# Tuning a minibinder against a PfkB-family kinase

The target is a carbohydrate kinase PfkB domain-containing protein from a Marinimicrobia bacterium, possibly just one domain of it.

Target sequence: MAGKHLIVTDTMNLWIETTKNKLLKVLKKSDILLINESEAELISGTNNIDRSAVQLQGLGPSTVVIKKGSSGVVLFHGEEKVSIGAYPVKDVIDTTGAGDTFGGGFVSALASGGTFRDALIKGSALASICVEGFGVESLLEVNLEEIKKREKFLYSVFCS

Starting binder, 64 residues: MKIIDEDLSKELLKKLKRKAIGFKKVADSSSVDAKFIFLDENGEVKEIEIYLDENGEVRVKELN

Co-folded model of the target and the binder:
Amino acid sequence: MAGKHLIVTDTMNLWIETTKNKLLKVLKKSDILLINESEAELISGTNNIDRSAVQLQGLGPSTVVIKKGSSGVVLFHGEEKVSIGAYPVKDVIDTTGAGDTFGGGFVSALASGGTFRDALIKGSALASICVEGFGVESLLEVNLEEIKKREKFLYSVFCS
Amino acid sequence: MKIIDEDLSKELLKKLKRKAIGFKKVADSSSVDAKFIFLDENGEVKEIEIYLDENGEVRVKELN
């Protein structure tokens, strides 16, 4: 991807059912698809995550990231699969925006030259902080030390 | 930060603001950018660039 923009497709749930032809055109030009489990099932027609990923990759994006909420996240690139669980948040207050926050951090890490695993961890750490307040308020107030602590935890538990 | 032109829906604006905040928390250089393609709630394709400018501020720019 040297010298090119990273092209990431992210959808809003509400339109997938009514605009499938436009979605397919977008996927053909995408490098990465960020999607949750229900969206993946809706587009692919299966709730089997591995088969879903193969079908979604066939539509264009070589990399498919399926967000599983409190169960973590899985990334498929070619035939490779990288997964991590979620950071164990004790008090979930508001899950609004966690997926968007994940996506922003994930893509930024990749664009900075990070590995897929690094990007999954960085996005997941931010998402875990996001859910501890309303909207993105927790992210606006969190210090770098807490973010790095959660990254280290995720590495130690899921990538050691 | 110049996030939005007038044609973007309020729901897409909320998503973009959240993505930009997450992007900024990770980004550490002005050479980092990404192109997001969305299908908005009206079924319209929106192409959006998120990047850090030379001053370290996150910018959100519609590409059409």
């Amino acid at each position: 991807m040297a010298g090119k923009h990273l092209i990431v497709t992210d959808t809003m749930n509400l339109w997938i059912e009514t605009t499938k032809n436009k979605l397919l055109k977008v996927l053909k030009k995408s490098d990465i698809l960020l999607i949750n489990e229900s969206e993946a099932e809706l587009i692919s027609g299966t709730n089997n995550i591995d088969r879903s990923a193969v079908q979604l990759q066939g539509l264009g994006p070589s990399t498919v990231v399926i967000k599983k909420g409190s169960s973590g996240v899985v990334l498929f690139h070619g035939e490779e699969k990288v997964s991590i669980g979620a950071y164990p948040v004790k008090d979930v207050i508001d899950t609004t925006g966690a997926g968007d926050t994940f996506g922003g951090g994930f893509v930024s890490a990749l664009a900075s030259g990070g590995t897929f695993r690094d990007a999954l961890i960085k996005g997941s750490a931010l998402a875990s902080i996001c859910v501890e307040g309303f909207g993105v308020e927790s992210l606006l107030e969190v210090n770098l030390e807490e973010i790095k602590k959660r990254e280290k935890f995720l590495y130690s538990v899921f990538c050691s | 930060m110049k996030i939005i032109d007038e044609d973007l829906s309020k729901e897409l604006l909320k998503k973009l603001k959240r993505k930009a905040i997450g992007f900024k928390k990770v980004a550490d250089s002005s050479s980092v950018d990404a192109k997001f393609i969305f299908l908005d709630e009206n079924g319209e394709v929106k192409e959006i660039e998120i990047y850090l400018d030379e001053n370290g501020e996150v910018r959100v720019k519609e590409l059409n």

The site on the target includes a strand from Ile7 to Asp10 and helices bearing Lys22, Asp100, Ser108 and Leu139. The binder meets it mainly with its first helix and second strand.

Every structure and binding change here is a computed prediction, not an observation. Each round alters binder residues in the current lead, initially the starting design. Changes come in pairs, so neither alone can be credited or blamed.

## Round 1

What happens when Arg18 changes to Glu and Val32 to Ala?

Result: A predicted loss. In the helix, Arg18 forms a salt bridge with target Asp100, whereas Glu puts like charges together, which probably repel. In the loop, the smaller Ala32 loses target Ser112.

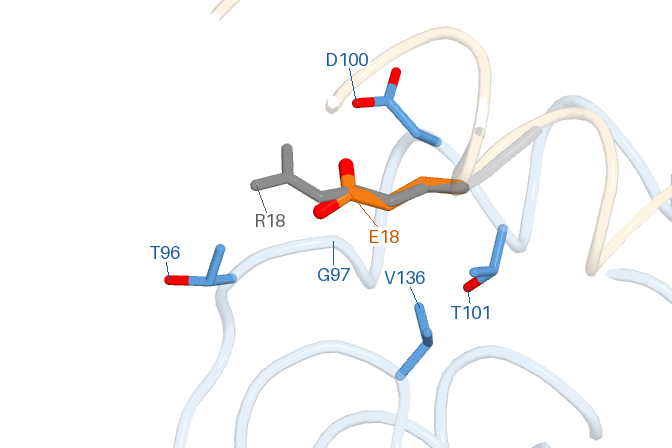
Arg18 to Glu near target Asp100 and Val136, with the old side chain gray, the new one orange and target residues blue. The close-ups each come from a single predicted structure, whose polar contacts are dashed; some don't hold up in repeat predictions, and the text doesn't count them.

## Round 2

How does the design fare with Lys19 to Ile and Val32 to Ile?

Result: Predicted binding is improved, and this becomes the current lead. Ile19 gives up salt bridges to target Asp10 and Asp100 but still rests against Asp100. Binder Lys15 now bridges both acids, perhaps making a second lysine unnecessary. Ile32 keeps valine's contacts with target Ala111 and Ser112.

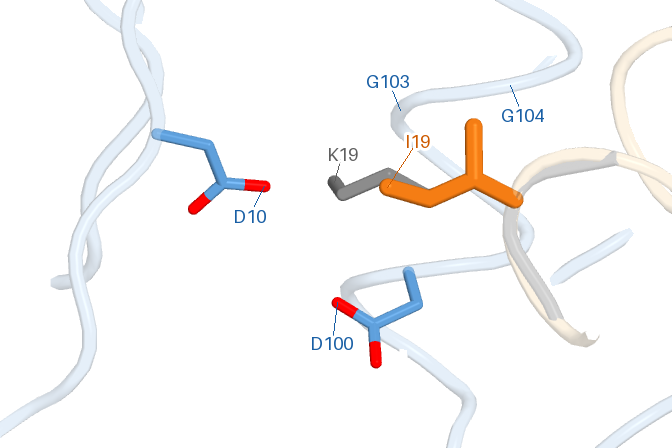
Lys19 to Ile near target Asp10 and Asp100.

## Round 3

What about Lys15 to Arg and Glu47 to Asp, which both preserve charge?

Result: The variant ranks far lower. Arg15 keeps its bridges to the target's acids, but in the third strand Asp47 loses the salt bridge to target Lys29. The shorter side chain may not reach.

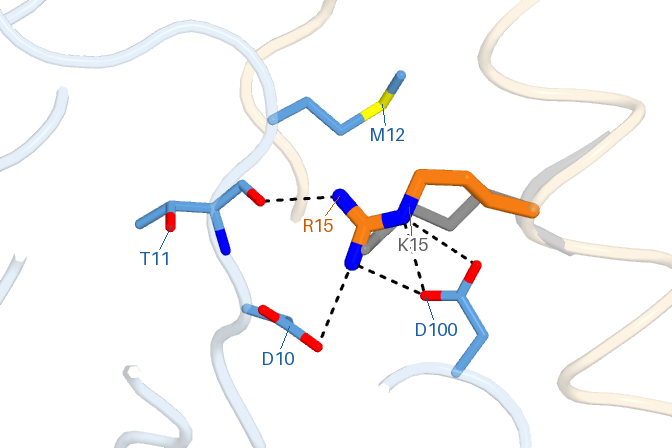
Lys15 to Arg near target Asp10, Thr11 and Asp100.

## Round 4

What follows from Glu11 to His and Phe36 to Tyr?

Result: The design ranks worse. Position 11 only grazes the target either way. Tyr36 keeps the strand's packing against target Val8 and Val107 and adds a hydrogen bond to Gly103's backbone. Binder Ile21 loses target Leu140, but the contacts offer no clear explanation.

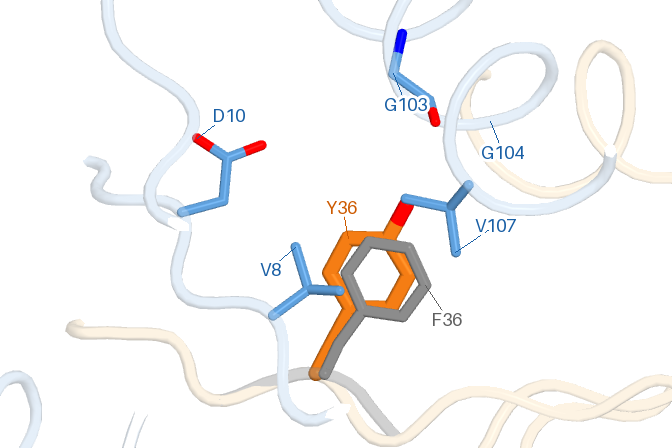
Phe36 to Tyr near target Val8, Gly103 and Val107.

## Round 5

How do Asp40 to Asn and Val45 to Thr compare with the current lead?

Result: Predicted binding is reduced. Position 40 stays peripheral. Val45 packs against target Val26, while the similarly shaped but polar Thr hardly meets it, suggesting that this spot prefers a nonpolar partner.

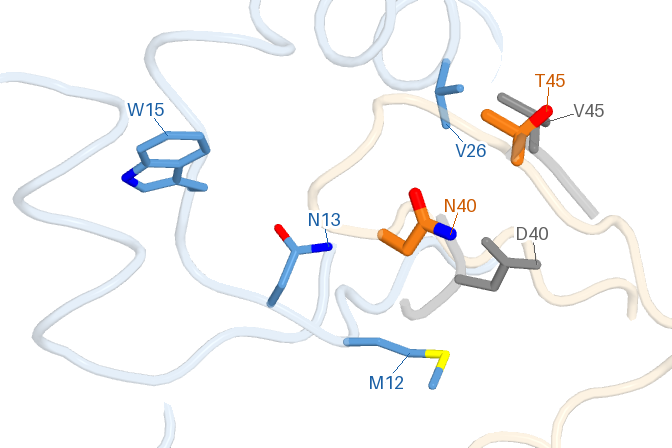
Asp40 to Asn and Val45 to Thr near target Met12 and Val26.

## Round 6

What if Arg18 becomes Lys and Phe36 becomes Ile?

Result: A large predicted loss. Though still positive, Lys18 makes no salt bridge to target Asp100, and Ile36 keeps target Val107 but loses Val8. Arginine's reach and the ring's breadth may both matter.

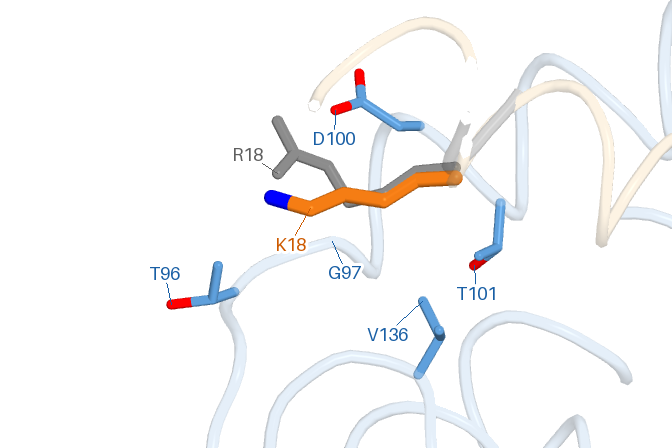
Arg18 to Lys near target Gly97 and Asp100.

## Round 7

How does the loop respond to Ala27 to Ser and Ile32 to Met?

Result: The pair is predicted to weaken binding greatly. Ser27 adds a hydrogen bond to target Ser108. Met32 reaches target Lys4 and Leu6 but leaves Ser112, as Ala did. These contacts hardly explain so large a drop.

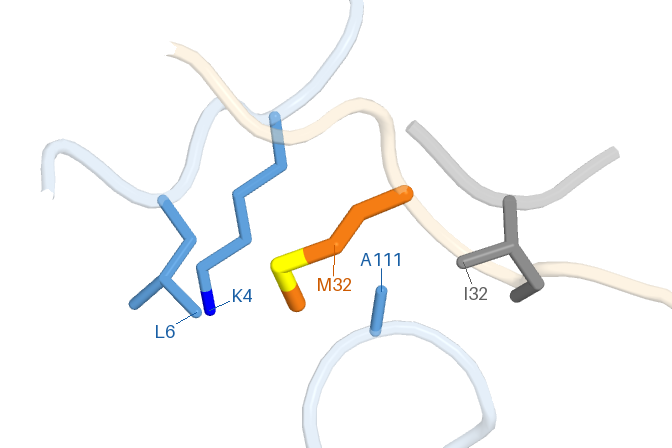
Ile32 to Met near target Lys4, Leu6 and Ala111, with the old binder laid onto the new pose.

## Round 8

What do Gly22 to Ser and Lys25 to Ala do in the helix?

Result: The variant ranks far worse. Ser22 presses against target Thr101 and Gly104, while binder Phe23 and Val26 lose contacts with target Ser108, so the added side chain may displace the helix. Ala25 gives up lysine's packing on target Leu126 and its hydrogen bond to Leu139's backbone.

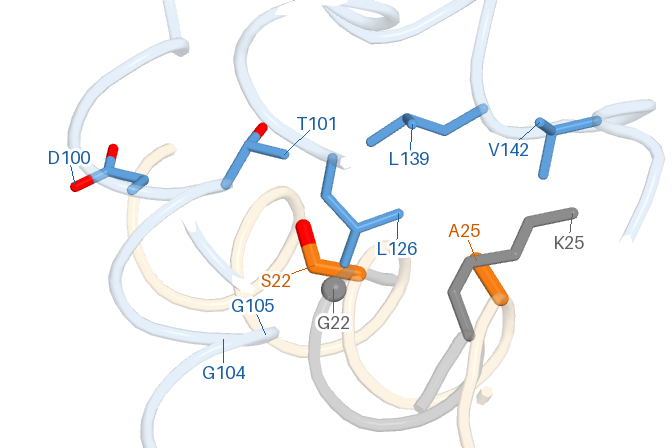
Gly22 to Ser and Lys25 to Ala near target Thr101, Gly104 and Leu126.

## Round 9

Where do Arg18 to Met and Phe23 to Leu leave the design?

Result: Predicted binding is sharply reduced. Met18 retains arginine's packing but, being uncharged, cannot form a salt bridge with target Asp100. Leu23 keeps target Gly104 yet loses both packing and a backbone hydrogen bond at Ser108, which may loosen the helix.

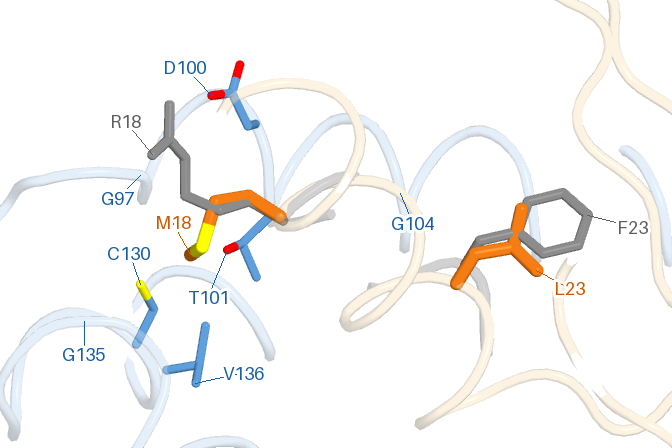
Arg18 to Met and Phe23 to Leu near target Asp100 and Gly104.

## Round 10

What comes of Arg18 to Phe and Asp40 to Leu?

Result: The design ranks far lower. No reliable binding arrangement emerges, so its contacts cannot be read. Removing the charge that pairs with target Asp100 is a plausible contributor.

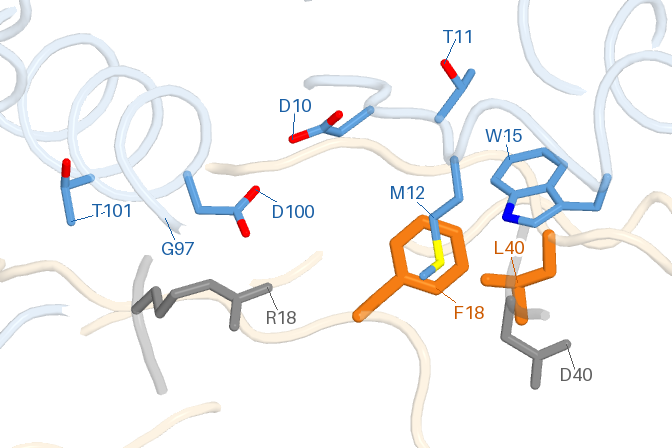
Arg18 to Phe and Asp40 to Leu near target Asp100 and Met12, with the variant laid onto the earlier design's pose.

## Round 11

What is the effect of Ile19 to His and Ile32 to His?

Result: A predicted loss. His19 gains a hydrogen bond to target Asp10, but His32 no longer packs against target Ser112. Among the residues tried at 32, only Val and Ile hold that contact, hinting that their branched shape fits best.

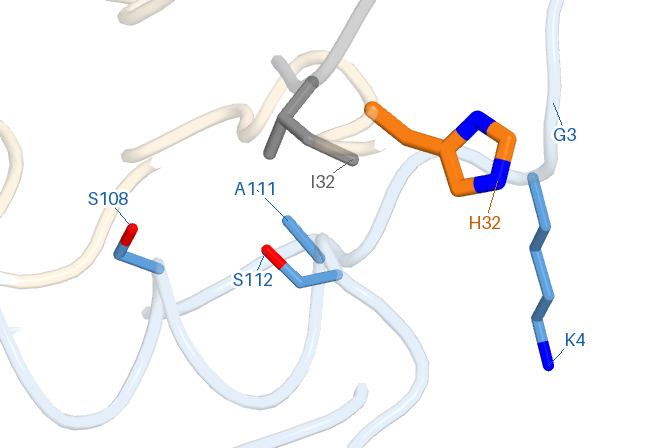
Ile32 to His near target Ala111 and Ser112.

## Round 12

How do Ile21 to Thr and Leu39 to Tyr fare?

Result: The variant ranks lower. In the helix, the smaller, polar Thr21 keeps target Val136 and Leu139 but loses Leu140. On the strand, Tyr39 adds hydrogen bonds to the backbone of target Lys22 and Leu23, which may not repay the cost of burying a hydroxyl.

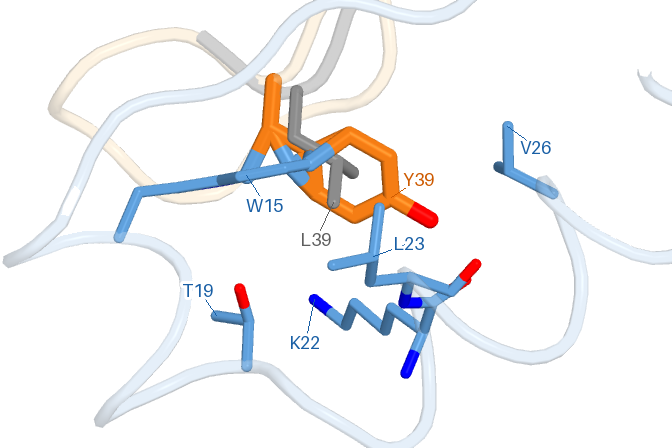
Leu39 to Tyr near target Thr19, Lys22 and Leu23.

## Round 13

What happens with Lys25 to Leu and Leu39 to Ile?

Result: The design ranks higher and becomes the current lead. Leu25 trades a hydrogen bond for packing against target Leu139 and Val142, while keeping Leu126. This greasy patch probably suits a sizeable nonpolar residue better than Lys or Ala. Ile39 retains target Lys22 and Leu23 and adds Thr19.

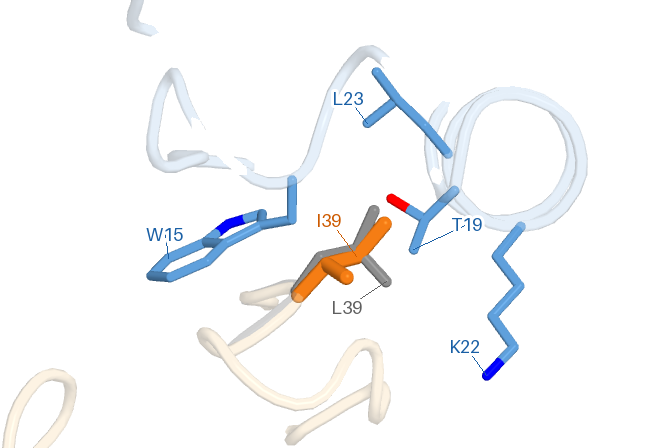
Leu39 to Ile near target Thr19, Lys22 and Leu23.

## Round 14

What if Ser29 becomes Arg and Ile37 becomes Lys?

Result: Predicted binding is reduced. Loop position 29 makes no lasting contact either way. Lys37 preserves the backbone pairing with the target's strand but loses target Lys29, and binder Glu47's salt bridge to that lysine disappears. The new positive charge may be pushing it away.

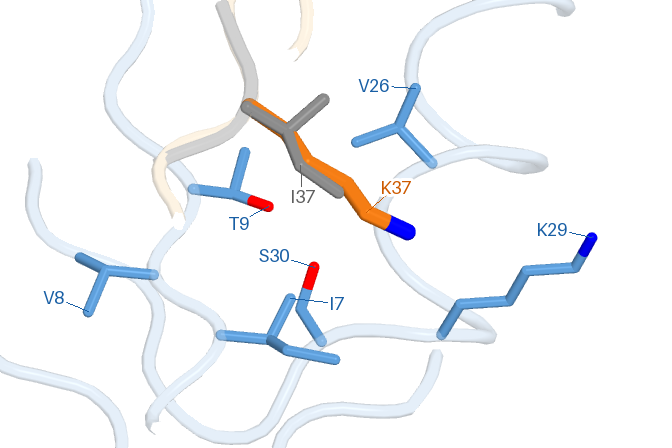
Ile37 to Lys near target Ile7, Val26 and Lys29.

## Round 15

How do Lys35 to Glu and Asn42 to Lys affect the design?

Result: Predicted binding is essentially unchanged, and the current lead stays. Glu35 keeps its backbone bond to target Leu6, though it loses Ile7 and Val8. Lys42, in a loop, only brushes the target. Neither side chain appears critical.

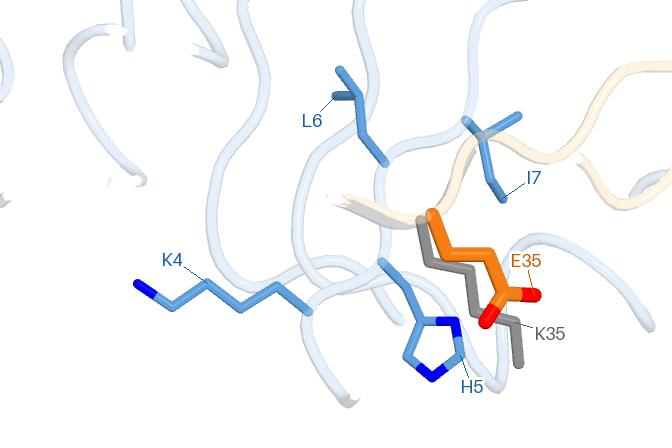
Lys35 to Glu near target Leu6 and Ile7.

## Round 16

What follows from Asp28 to Lys and Asp40 to Trp?

Result: The variant ranks worse. Loop position 28 skims target Ser112 with either charge. Bulky Trp40 gains packing against target Met12 while binder Ile39 loses target Lys22, perhaps a poor exchange.

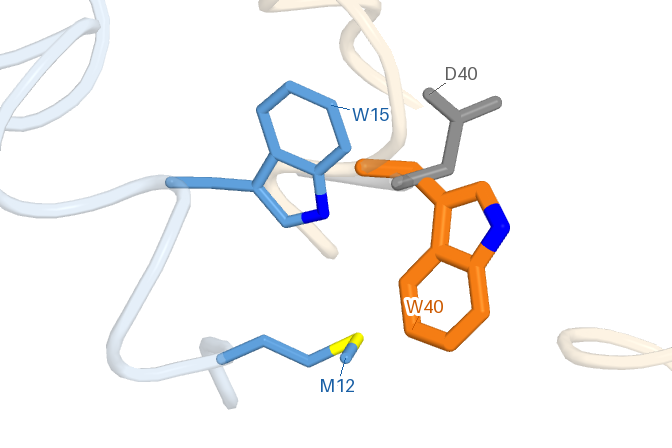
Asp40 to Trp near target Met12 and Trp15.

## Round 17

What about Ile39 to Gln and Val45 to Trp?

Result: The pair is predicted to weaken binding. Polar Gln39 hydrogen-bonds to target Thr19 and meets Trp15, but abandons Lys22 and Leu23. Trp45 reaches Leu23, yet binder Gly43 loses its backbone bond to target Lys22. Compact nonpolar residues seem to sit better against this helix.

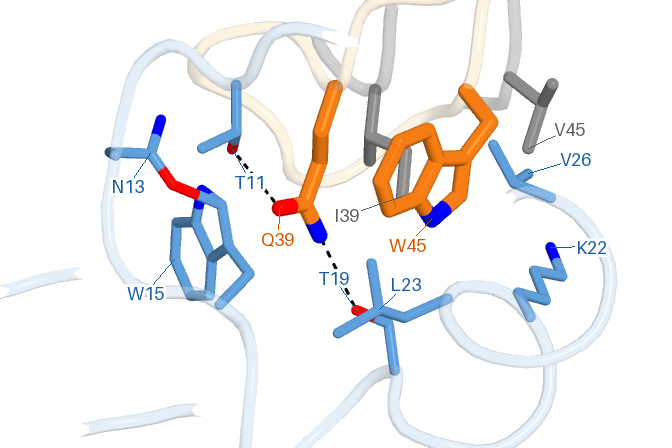
Ile39 to Gln and Val45 to Trp near target Thr19, Lys22 and Leu23.

## Round 18

How does the design fare with Val26 to Ile and Ala34 to Arg?

Result: A large predicted loss. In the helix, Ile26 touches the same target residues as Val, including Gly105 and Ala109. On the strand, Arg34 adds packing against target Val107 and Ala111, while binder Ile32 loses target Ser108. Crowding is possible, but the contacts leave the cause unclear.

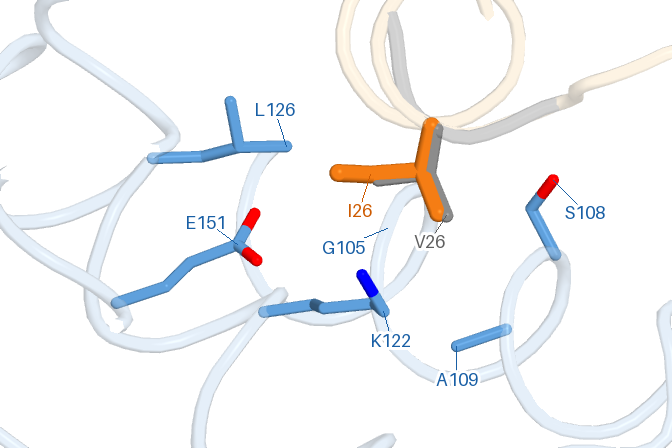
Val26 to Ile near target Gly105, Ser108 and Ala109.

## What this target wants

The best design comes from round 13 and carries Lys19 to Ile, Val32 to Ile, Lys25 to Leu and Leu39 to Ile. It ranks far better than the start, with a confidently predicted interface.

Final sequence: MKIIDEDLSKELLKKLKRIAIGFKLVADSSSIDAKFIFIDENGEVKEIEIYLDENGEVRVKELN

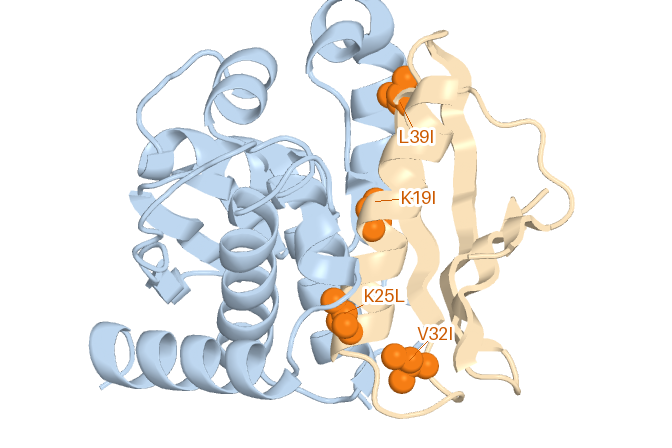
The final complex, with the target pale blue, the binder pale orange and side chains that differ from the start as orange spheres.

With the caution that all changes were paired, the predictions favor a few well-placed charges on the binder: Lys15 facing target Asp10 and Asp100, Arg18 facing Asp100, and Glu47 reaching Lys29. Every variant replacing Arg18 ranks lower.

Elsewhere they favor fitted nonpolar side chains. The binder's helix does best with Ile19, Ile21, Phe23, Leu25 and Val26, plus tiny Gly22, and its loop with Ile32. Its second strand pairs backbones with the target's strand, while Phe36, Ile37, Ile39 and nearby Val45 supply packing.

The predictions argue against an acid beside target Asp100, a positive charge at binder position 37, extra bulk at 22, 26 or 34, and trading nonpolar packing for new hydrogen bonds.